# Designing a minibinder for a bacterial HEAT repeat domain-containing protein

Target sequence: MLGQLLNSLDDPKVAIGILAALNEPSLSERVTAVAGAAGRAPADVIASTVRGFLDTASDDHWLQLVGIMNRAEDPGLSAVRAILNKALPEQAP

Starting binder sequence: SVEKEVEKLYGRMNPEELEELKKVLREIGYSEEEIEEFIRKFLRMVVEGKSMEEIARYFSKELKSKADRRNMFEILAALVYQYRELKQ

Predicted complex (target, then binder):
Amino acid sequence: MLGQLLNSLDDPKVAIGILAALNEPSLSERVTAVAGAAGRAPADVIASTVRGFLDTASDDHWLQLVGIMNRAEDPGLSAVRAILNKALPEQAP
Amino acid sequence: SVEKEVEKLYGRMNPEELEELKKVLREIGYSEEEIEEFIRKFLRMVVEGKSMEEIARYFSKELKSKADRRNMFEILAALVYQYRELKQ
């Protein structure tokens, strides 16, 4: 369940596993860069980005996410990947 | 019949995942009767051939006044998992 995943994001082992499972090096690099710039652990960046998205997402974003999860091999991971791609702050030069 | 198929699908639901869904619904104030109605409405929509997007749109409107955003998303994600299991 996505909610159970969100509750476990405070565990560094879970967060590391998510980064590895994303299998998207550019996204992993973006997470690491944001974390470094903010002086935060990557796990904290992932958790706060996902929770922030869920708190503010429009109905269209939620329905889009449902569609993504419905088609994915791993719905929970696909939701996290999609949220991070949409909501992760871009690096400013 | 629709109701016969609904009962068949209800019996196929993963009991651990179903109990987790019921637990979240109780947390936001659903009675046991309301929980059963929620689940059966979901299953009825599955039997009727509604898309997961149509189902999510319906339930997000119902949940909007009852759940915070995290609980709403947890419930919708649980429905996605059940939908996929039932469509196999």

All structures and binding outcomes here are computed predictions, not laboratory measurements.

## Binder helices 4 and 5

Trial 1. What does M52I do in binder helix 4, where Met52 rests against target Asn70?

Prediction: It performs about the same in silico, so the starting design remains the incumbent. Ile52 touches target Val66 as well as Asn70, without evident benefit.

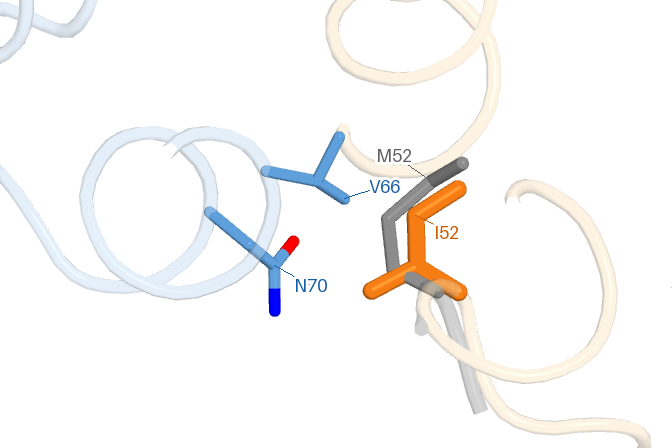
M52I beside target Val66 and Asn70, with the old side chain gray, the new one orange and target residues blue. Each close-up shows one of several predicted models, with close polar atoms joined by dashes; a bond that most other predictions lack is treated as absent in the text.

Trial 2. In binder helix 5, Phe73 contacts target Leu2, Leu54, Leu65 and Met69. How does F73N fare?

Prediction: The mutation is predicted to destabilize the complex and is dropped. No reliable pose emerges, but a small amide probably cannot replace the ring's hydrophobic packing in this design.

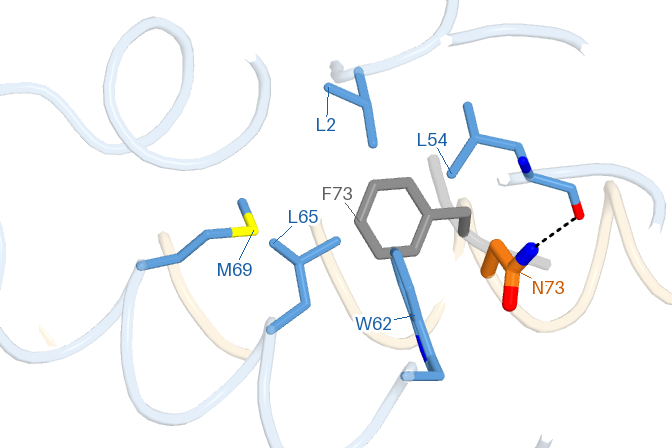
F73N with target Leu2, Leu54, Trp62, Leu65 and Met69.

Trial 3. Binder Arg70 forms a salt bridge with target Asp55 and lies against the like-charged target Arg51, while binder Glu62 and Ala78 lack steady contacts. What follows from E62P, R70K and A78L?

Prediction: Modelled binding hardly changes, and the incumbent stays. Lys70 hydrogen bonds to target Asn7 instead, Leu78 grazes target Met1, and Pro62 has no steady partner. Binder Arg69 loses its hydrogen bond to the target's Asp55 backbone. Gains and losses may cancel.

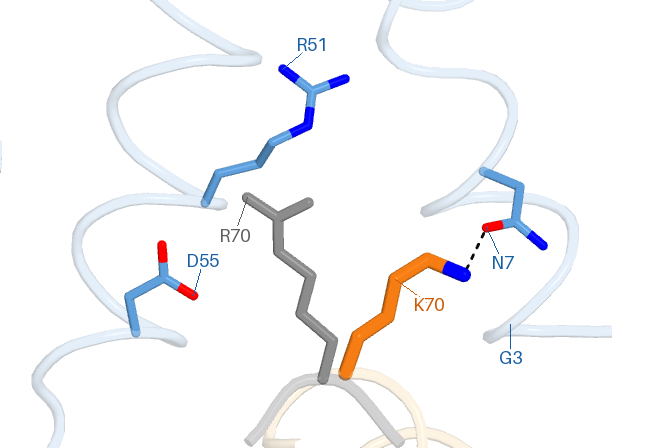
R70K with target Gly3, Asn7, Arg51 and Asp55.

Trial 4. Binder Tyr81 touches target Met1 and Pro75 and hydrogen bonds to the Gly76 backbone. Binder Met52 meets target Asn70, and binder Glu53 skims target Leu63, Gly67 and Arg71. What do M52T, E53D and Y81V do?

Prediction: The variant underperforms in silico and is set aside, its placement uncertain. Losing tyrosine's reach and hydroxyl is a plausible cause, though no mutation is isolated.

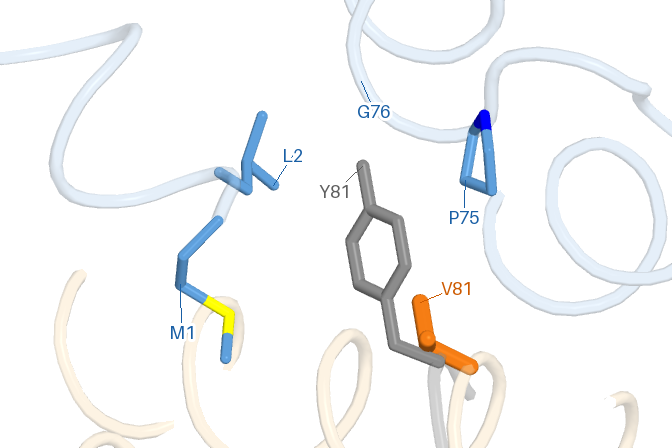
Y81V with target Met1, Leu2, Pro75 and Gly76.

Trial 5. Binder Met72 leans on target Trp62, binder Phe73 sits against the leucine-rich patch, and binder Glu53 makes only glancing contacts. What about E53G, M72L and F73P?

Prediction: Together they are predicted to destabilize the complex, and none is kept. The pose is unresolved. Glycine and proline may weaken the binder's helices, on top of the loss of the ring.

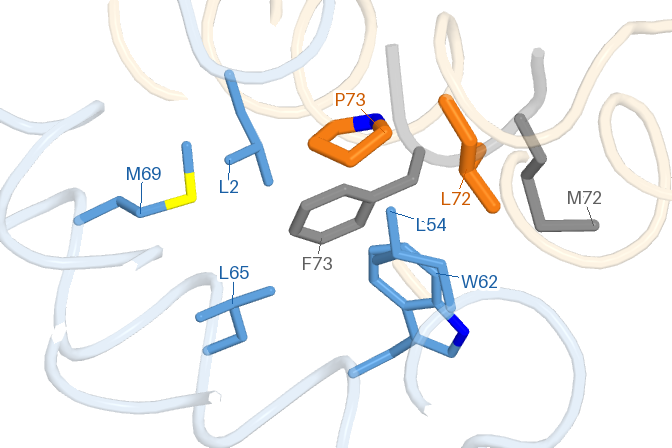
F73P and M72L with target Leu2, Leu54, Trp62, Leu65 and Met69.

## The middle of binder helix 5

Trial 6. Binder Ala77 touches target Leu2 and Met69. What happens with A77W?

Prediction: This design outperforms the incumbent in silico by a wide margin and replaces it. Trp77 reaches target Met1, Leu2, Leu5, Met69, Gly76 and Ala79, suggesting that its indole fills a hydrophobic hollow that alanine left mostly empty. Nearby contacts adjust, with binder Phe73 giving up target Met69.

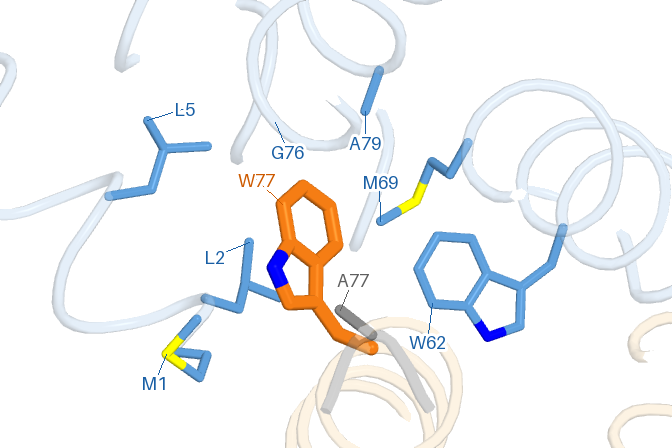
A77W with target Met1, Leu2, Leu5, Trp62, Met69, Gly76 and Ala79.

Trial 7. Binder Trp77 now occupies that site, and its neighbor Ala78 has no steady target contact. How do W77A and A78I fare?

Prediction: The pair is predicted to destabilize the complex greatly, so Trp77 stays. No dependable pose is found. Given the previous trial, removing the indole is the likely cause, though Ile78 could contribute.

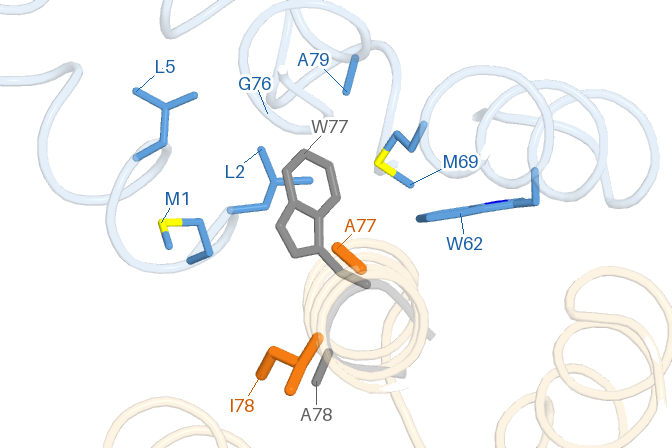
W77A and A78I with target residues including Leu2, Leu5, Met69 and Ala79.

## Along the target from Asp59 to Pro75

Trial 8. Binder Ser60, in helix 4, makes no consistent target contact. What does S60I change?

Prediction: It roughly ties in silico and is not retained. Ile60 meets target Asp59, Trp62 and Leu63, but the binder shifts. Its Arg69 gains a salt bridge to target Asp55, approaches the like-charged Arg51 and loses its bond to the Ala57 backbone, perhaps an even trade overall.

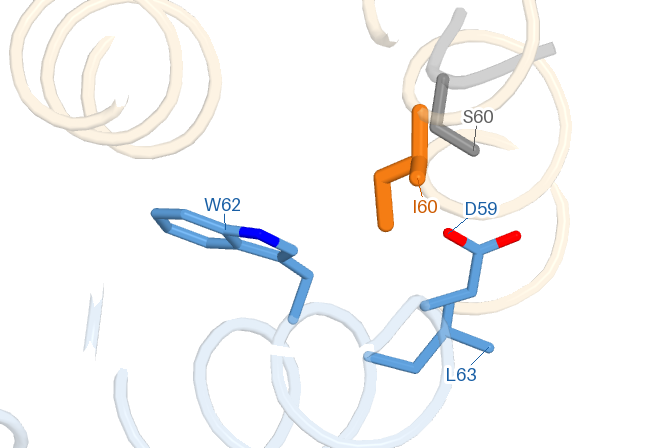
S60I with target Asp59, Trp62 and Leu63.

Trial 9. Binder Ala56 touches target Val66, and binder Phe73 touches target Leu2, Leu54 and Trp62. Binder Arg84 hydrogen bonds to the target backbone at Asn70, Ala72 and Glu73. What comes of A56V, F73S and R84W?

Prediction: The combination underperforms badly in silico and is discarded without a trustworthy pose. Tryptophan cannot reproduce arginine's spread of hydrogen bonds where the target helix becomes a loop, which may be part of the explanation.

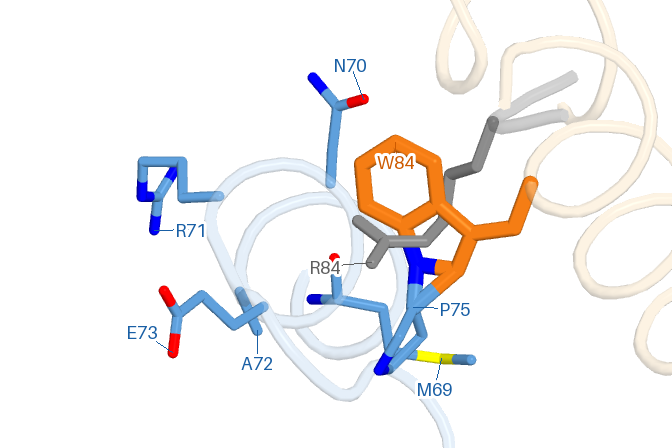
R84W with target Met69 through Glu73, and Pro75.

Trial 10. In binder helix 2, Glu17 brushes target Met1 and Glu20 has no steady partner. Binder Met52 now contacts target Val66 and Asn70. What is the effect of E17L, E20D and M52I?

Prediction: These mutations are predicted to stabilize the complex, and all pass into the incumbent. Asp20 touches target Met1, Leu17 has no steady contact, and Ile52 keeps methionine's partners. Binder Arg70 gains target Leu6. These small changes do not clearly explain the gain.

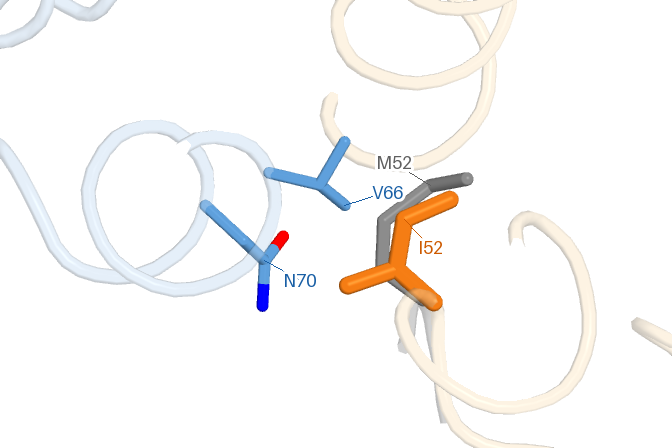
M52I with target Val66 and Asn70.

Trial 11. Binder Lys64 forms a salt bridge with target Asp59. Does K64R matter?

Prediction: Computed binding is essentially unchanged, and Lys64 stays. Arginine makes the same bridge, so either positive side chain seems to serve.

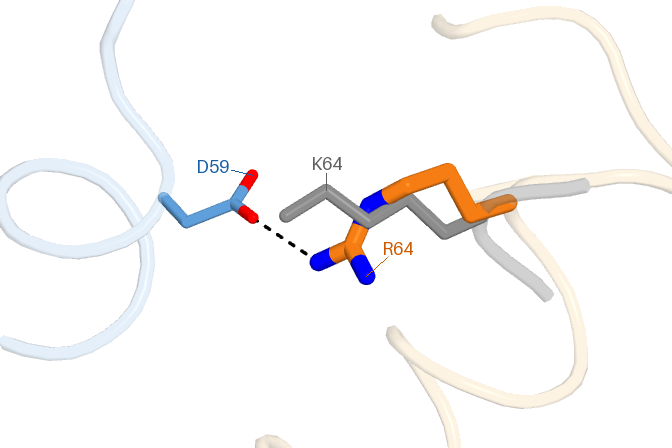
K64R with target Asp59.

Trial 12. Binder Ala56 sits against target Trp62 and Val66, binder Lys64 pairs with target Asp59, and binder Met72 just reaches target Trp62. How do A56R, K64E and M72T perform?

Prediction: They are predicted to destabilize the complex severely and are rejected. With no credible pose, crowding at position 56 and repulsion between Glu64 and target Asp59 remain possible reasons.

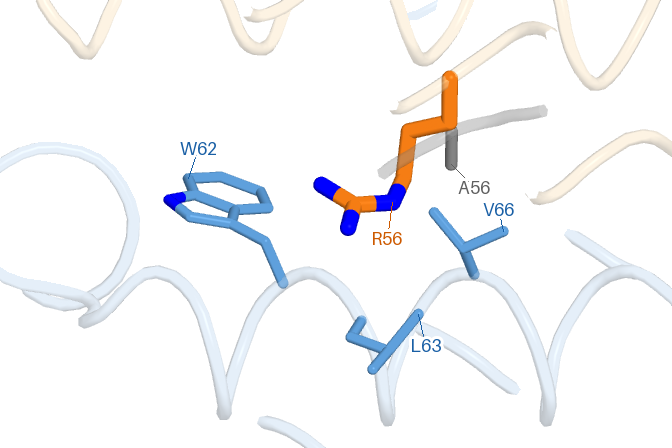
A56R with target Trp62, Leu63 and Val66.

Trial 13. Binder Val80 contacts target Val66 and Met69. Binder Tyr81 lies on target Met69 and Pro75 and bonds to the Gly76 backbone. What do V80F and Y81K bring?

Prediction: This variant underperforms heavily in silico, leaving the incumbent in place. Its pose is uncertain. Phenylalanine may be too bulky, and lysine may poorly suit the largely nonpolar surface beneath tyrosine.

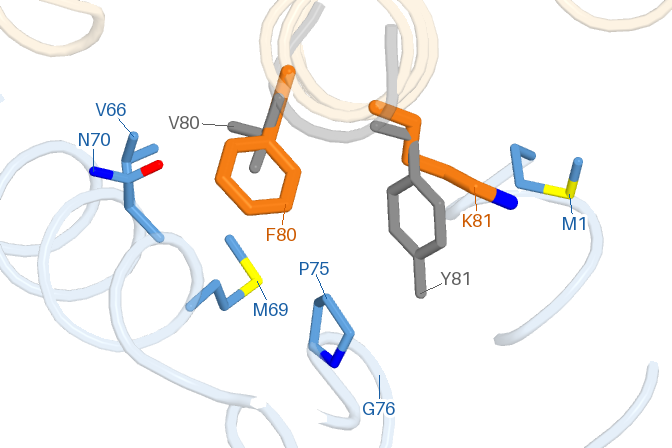
V80F and Y81K with target Met1, Val66, Met69, Asn70, Pro75 and Gly76.

## Around target Gly3 and Leu54

Trial 14. Binder Arg57 rests on target Leu63, while binder Glu74 touches target Leu2 and hydrogen bonds to the Gly3 backbone. What results from R57Q and E74Q?

Prediction: The pair is predicted to destabilize the complex and is not kept. Both glutamines preserve the packing, and binder Arg70 gains a salt bridge to target Asp55, but the Gly3 bond disappears. A carboxylate may better suit the exposed backbone NH groups at the start of that target helix, although R57Q could also matter.

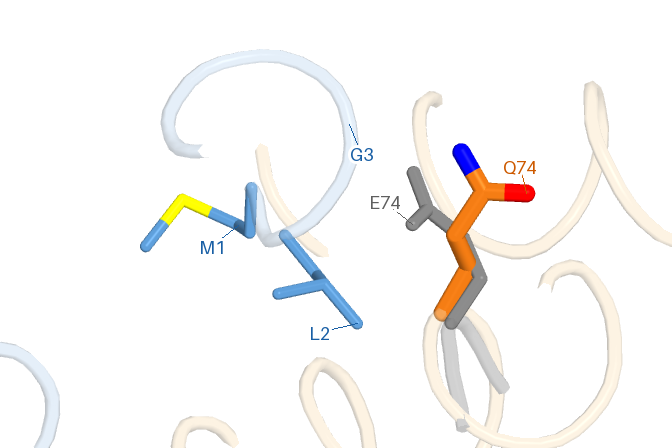
E74Q with target Met1, Leu2 and Gly3.

Trial 15. Binder Lys64 bridges to target Asp59, and binder Arg69 hydrogen bonds to the target backbone at Asp55 and Ala57. What happens with K64E and R69Y?

Prediction: In silico the design greatly underperforms the incumbent, which stays. No pose is convincing. Removing positive charges beside the target's aspartates probably hurts, but the mutations cannot be judged separately.

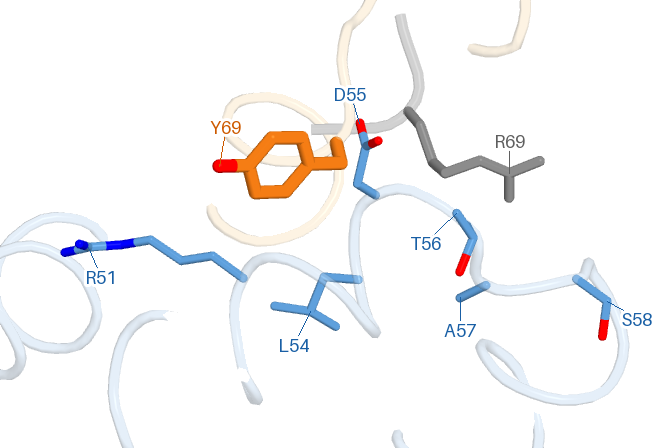
R69Y with target Arg51 and Leu54 through Ser58.

Trial 16. Binder Ser60 now touches target Trp62, and binder Phe73 touches target Leu54 and Trp62. How do S60I and F73N fare together?

Prediction: The pair outperforms the incumbent in silico and is carried forward. Ile60 contacts target Asp59. Asn73 lies against target Trp62 and hydrogen bonds to it and to the Leu54 backbone, while binder Glu74 gains a bond to the target's Leu2 backbone. Alone in earlier designs, S60I was neutral and F73N underperformed. Perhaps binder Trp77 now supplies the hydrophobic anchor, freeing position 73 for polar bonds, though neither mutation can take sole credit.

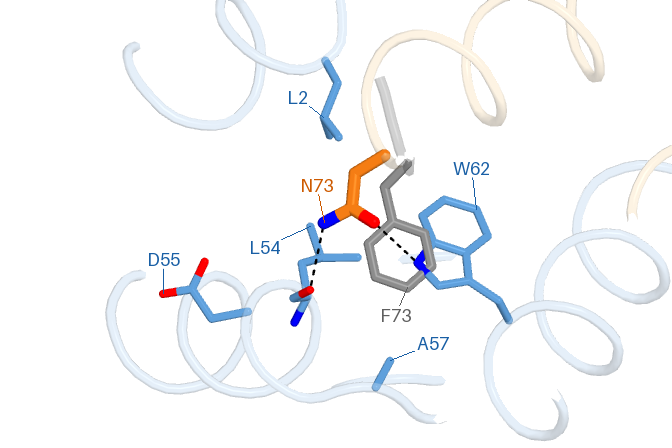
F73N with target Leu2, Leu54, Asp55, Ala57 and Trp62.

## The whole interface

The best design carries E17L, E20D, M52I, S60I, F73N and A77W, and it far outperforms the starting binder in silico.

Final binder sequence: SVEKEVEKLYGRMNPELLEDLKKVLREIGYSEEEIEEFIRKFLRMVVEGKSIEEIARYFIKELKSKADRRNMNEILWALVYQYRELKQ

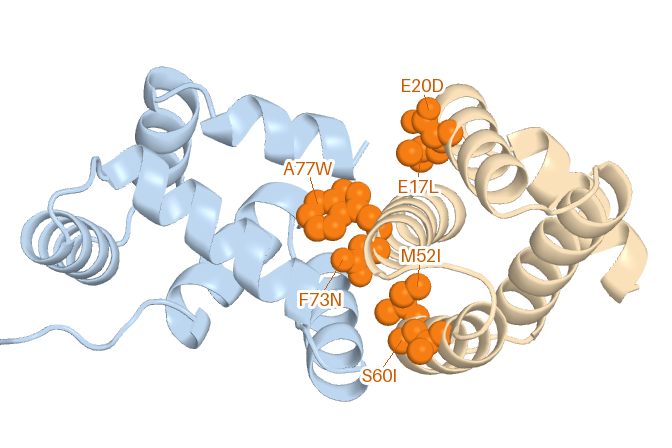
The final complex, with the target pale blue, the binder pale orange and side chains that differ from the start as orange spheres.

The predictions most clearly favor tryptophan at binder position 77, filling the space around target Leu2, Leu5, Met69 and Ala79. Binder position 73 depends on context: phenylalanine is preferred in the starting design, while asparagine suits the later one containing Trp77 and Ile60. Position 52 accepts methionine or isoleucine, and position 64 accepts lysine or arginine opposite target Asp59.

Less certainly, because the mutations came in groups, the predictions favor compact nonpolar side chains at binder positions 56 and 80. They also favor keeping binder Arg69, Glu74, Tyr81 and Arg84, which hydrogen bond to the target backbone. On the same evidence, they disfavor bulk at 56 or 80, negative charge at 64, and proline at 73 within helix 5.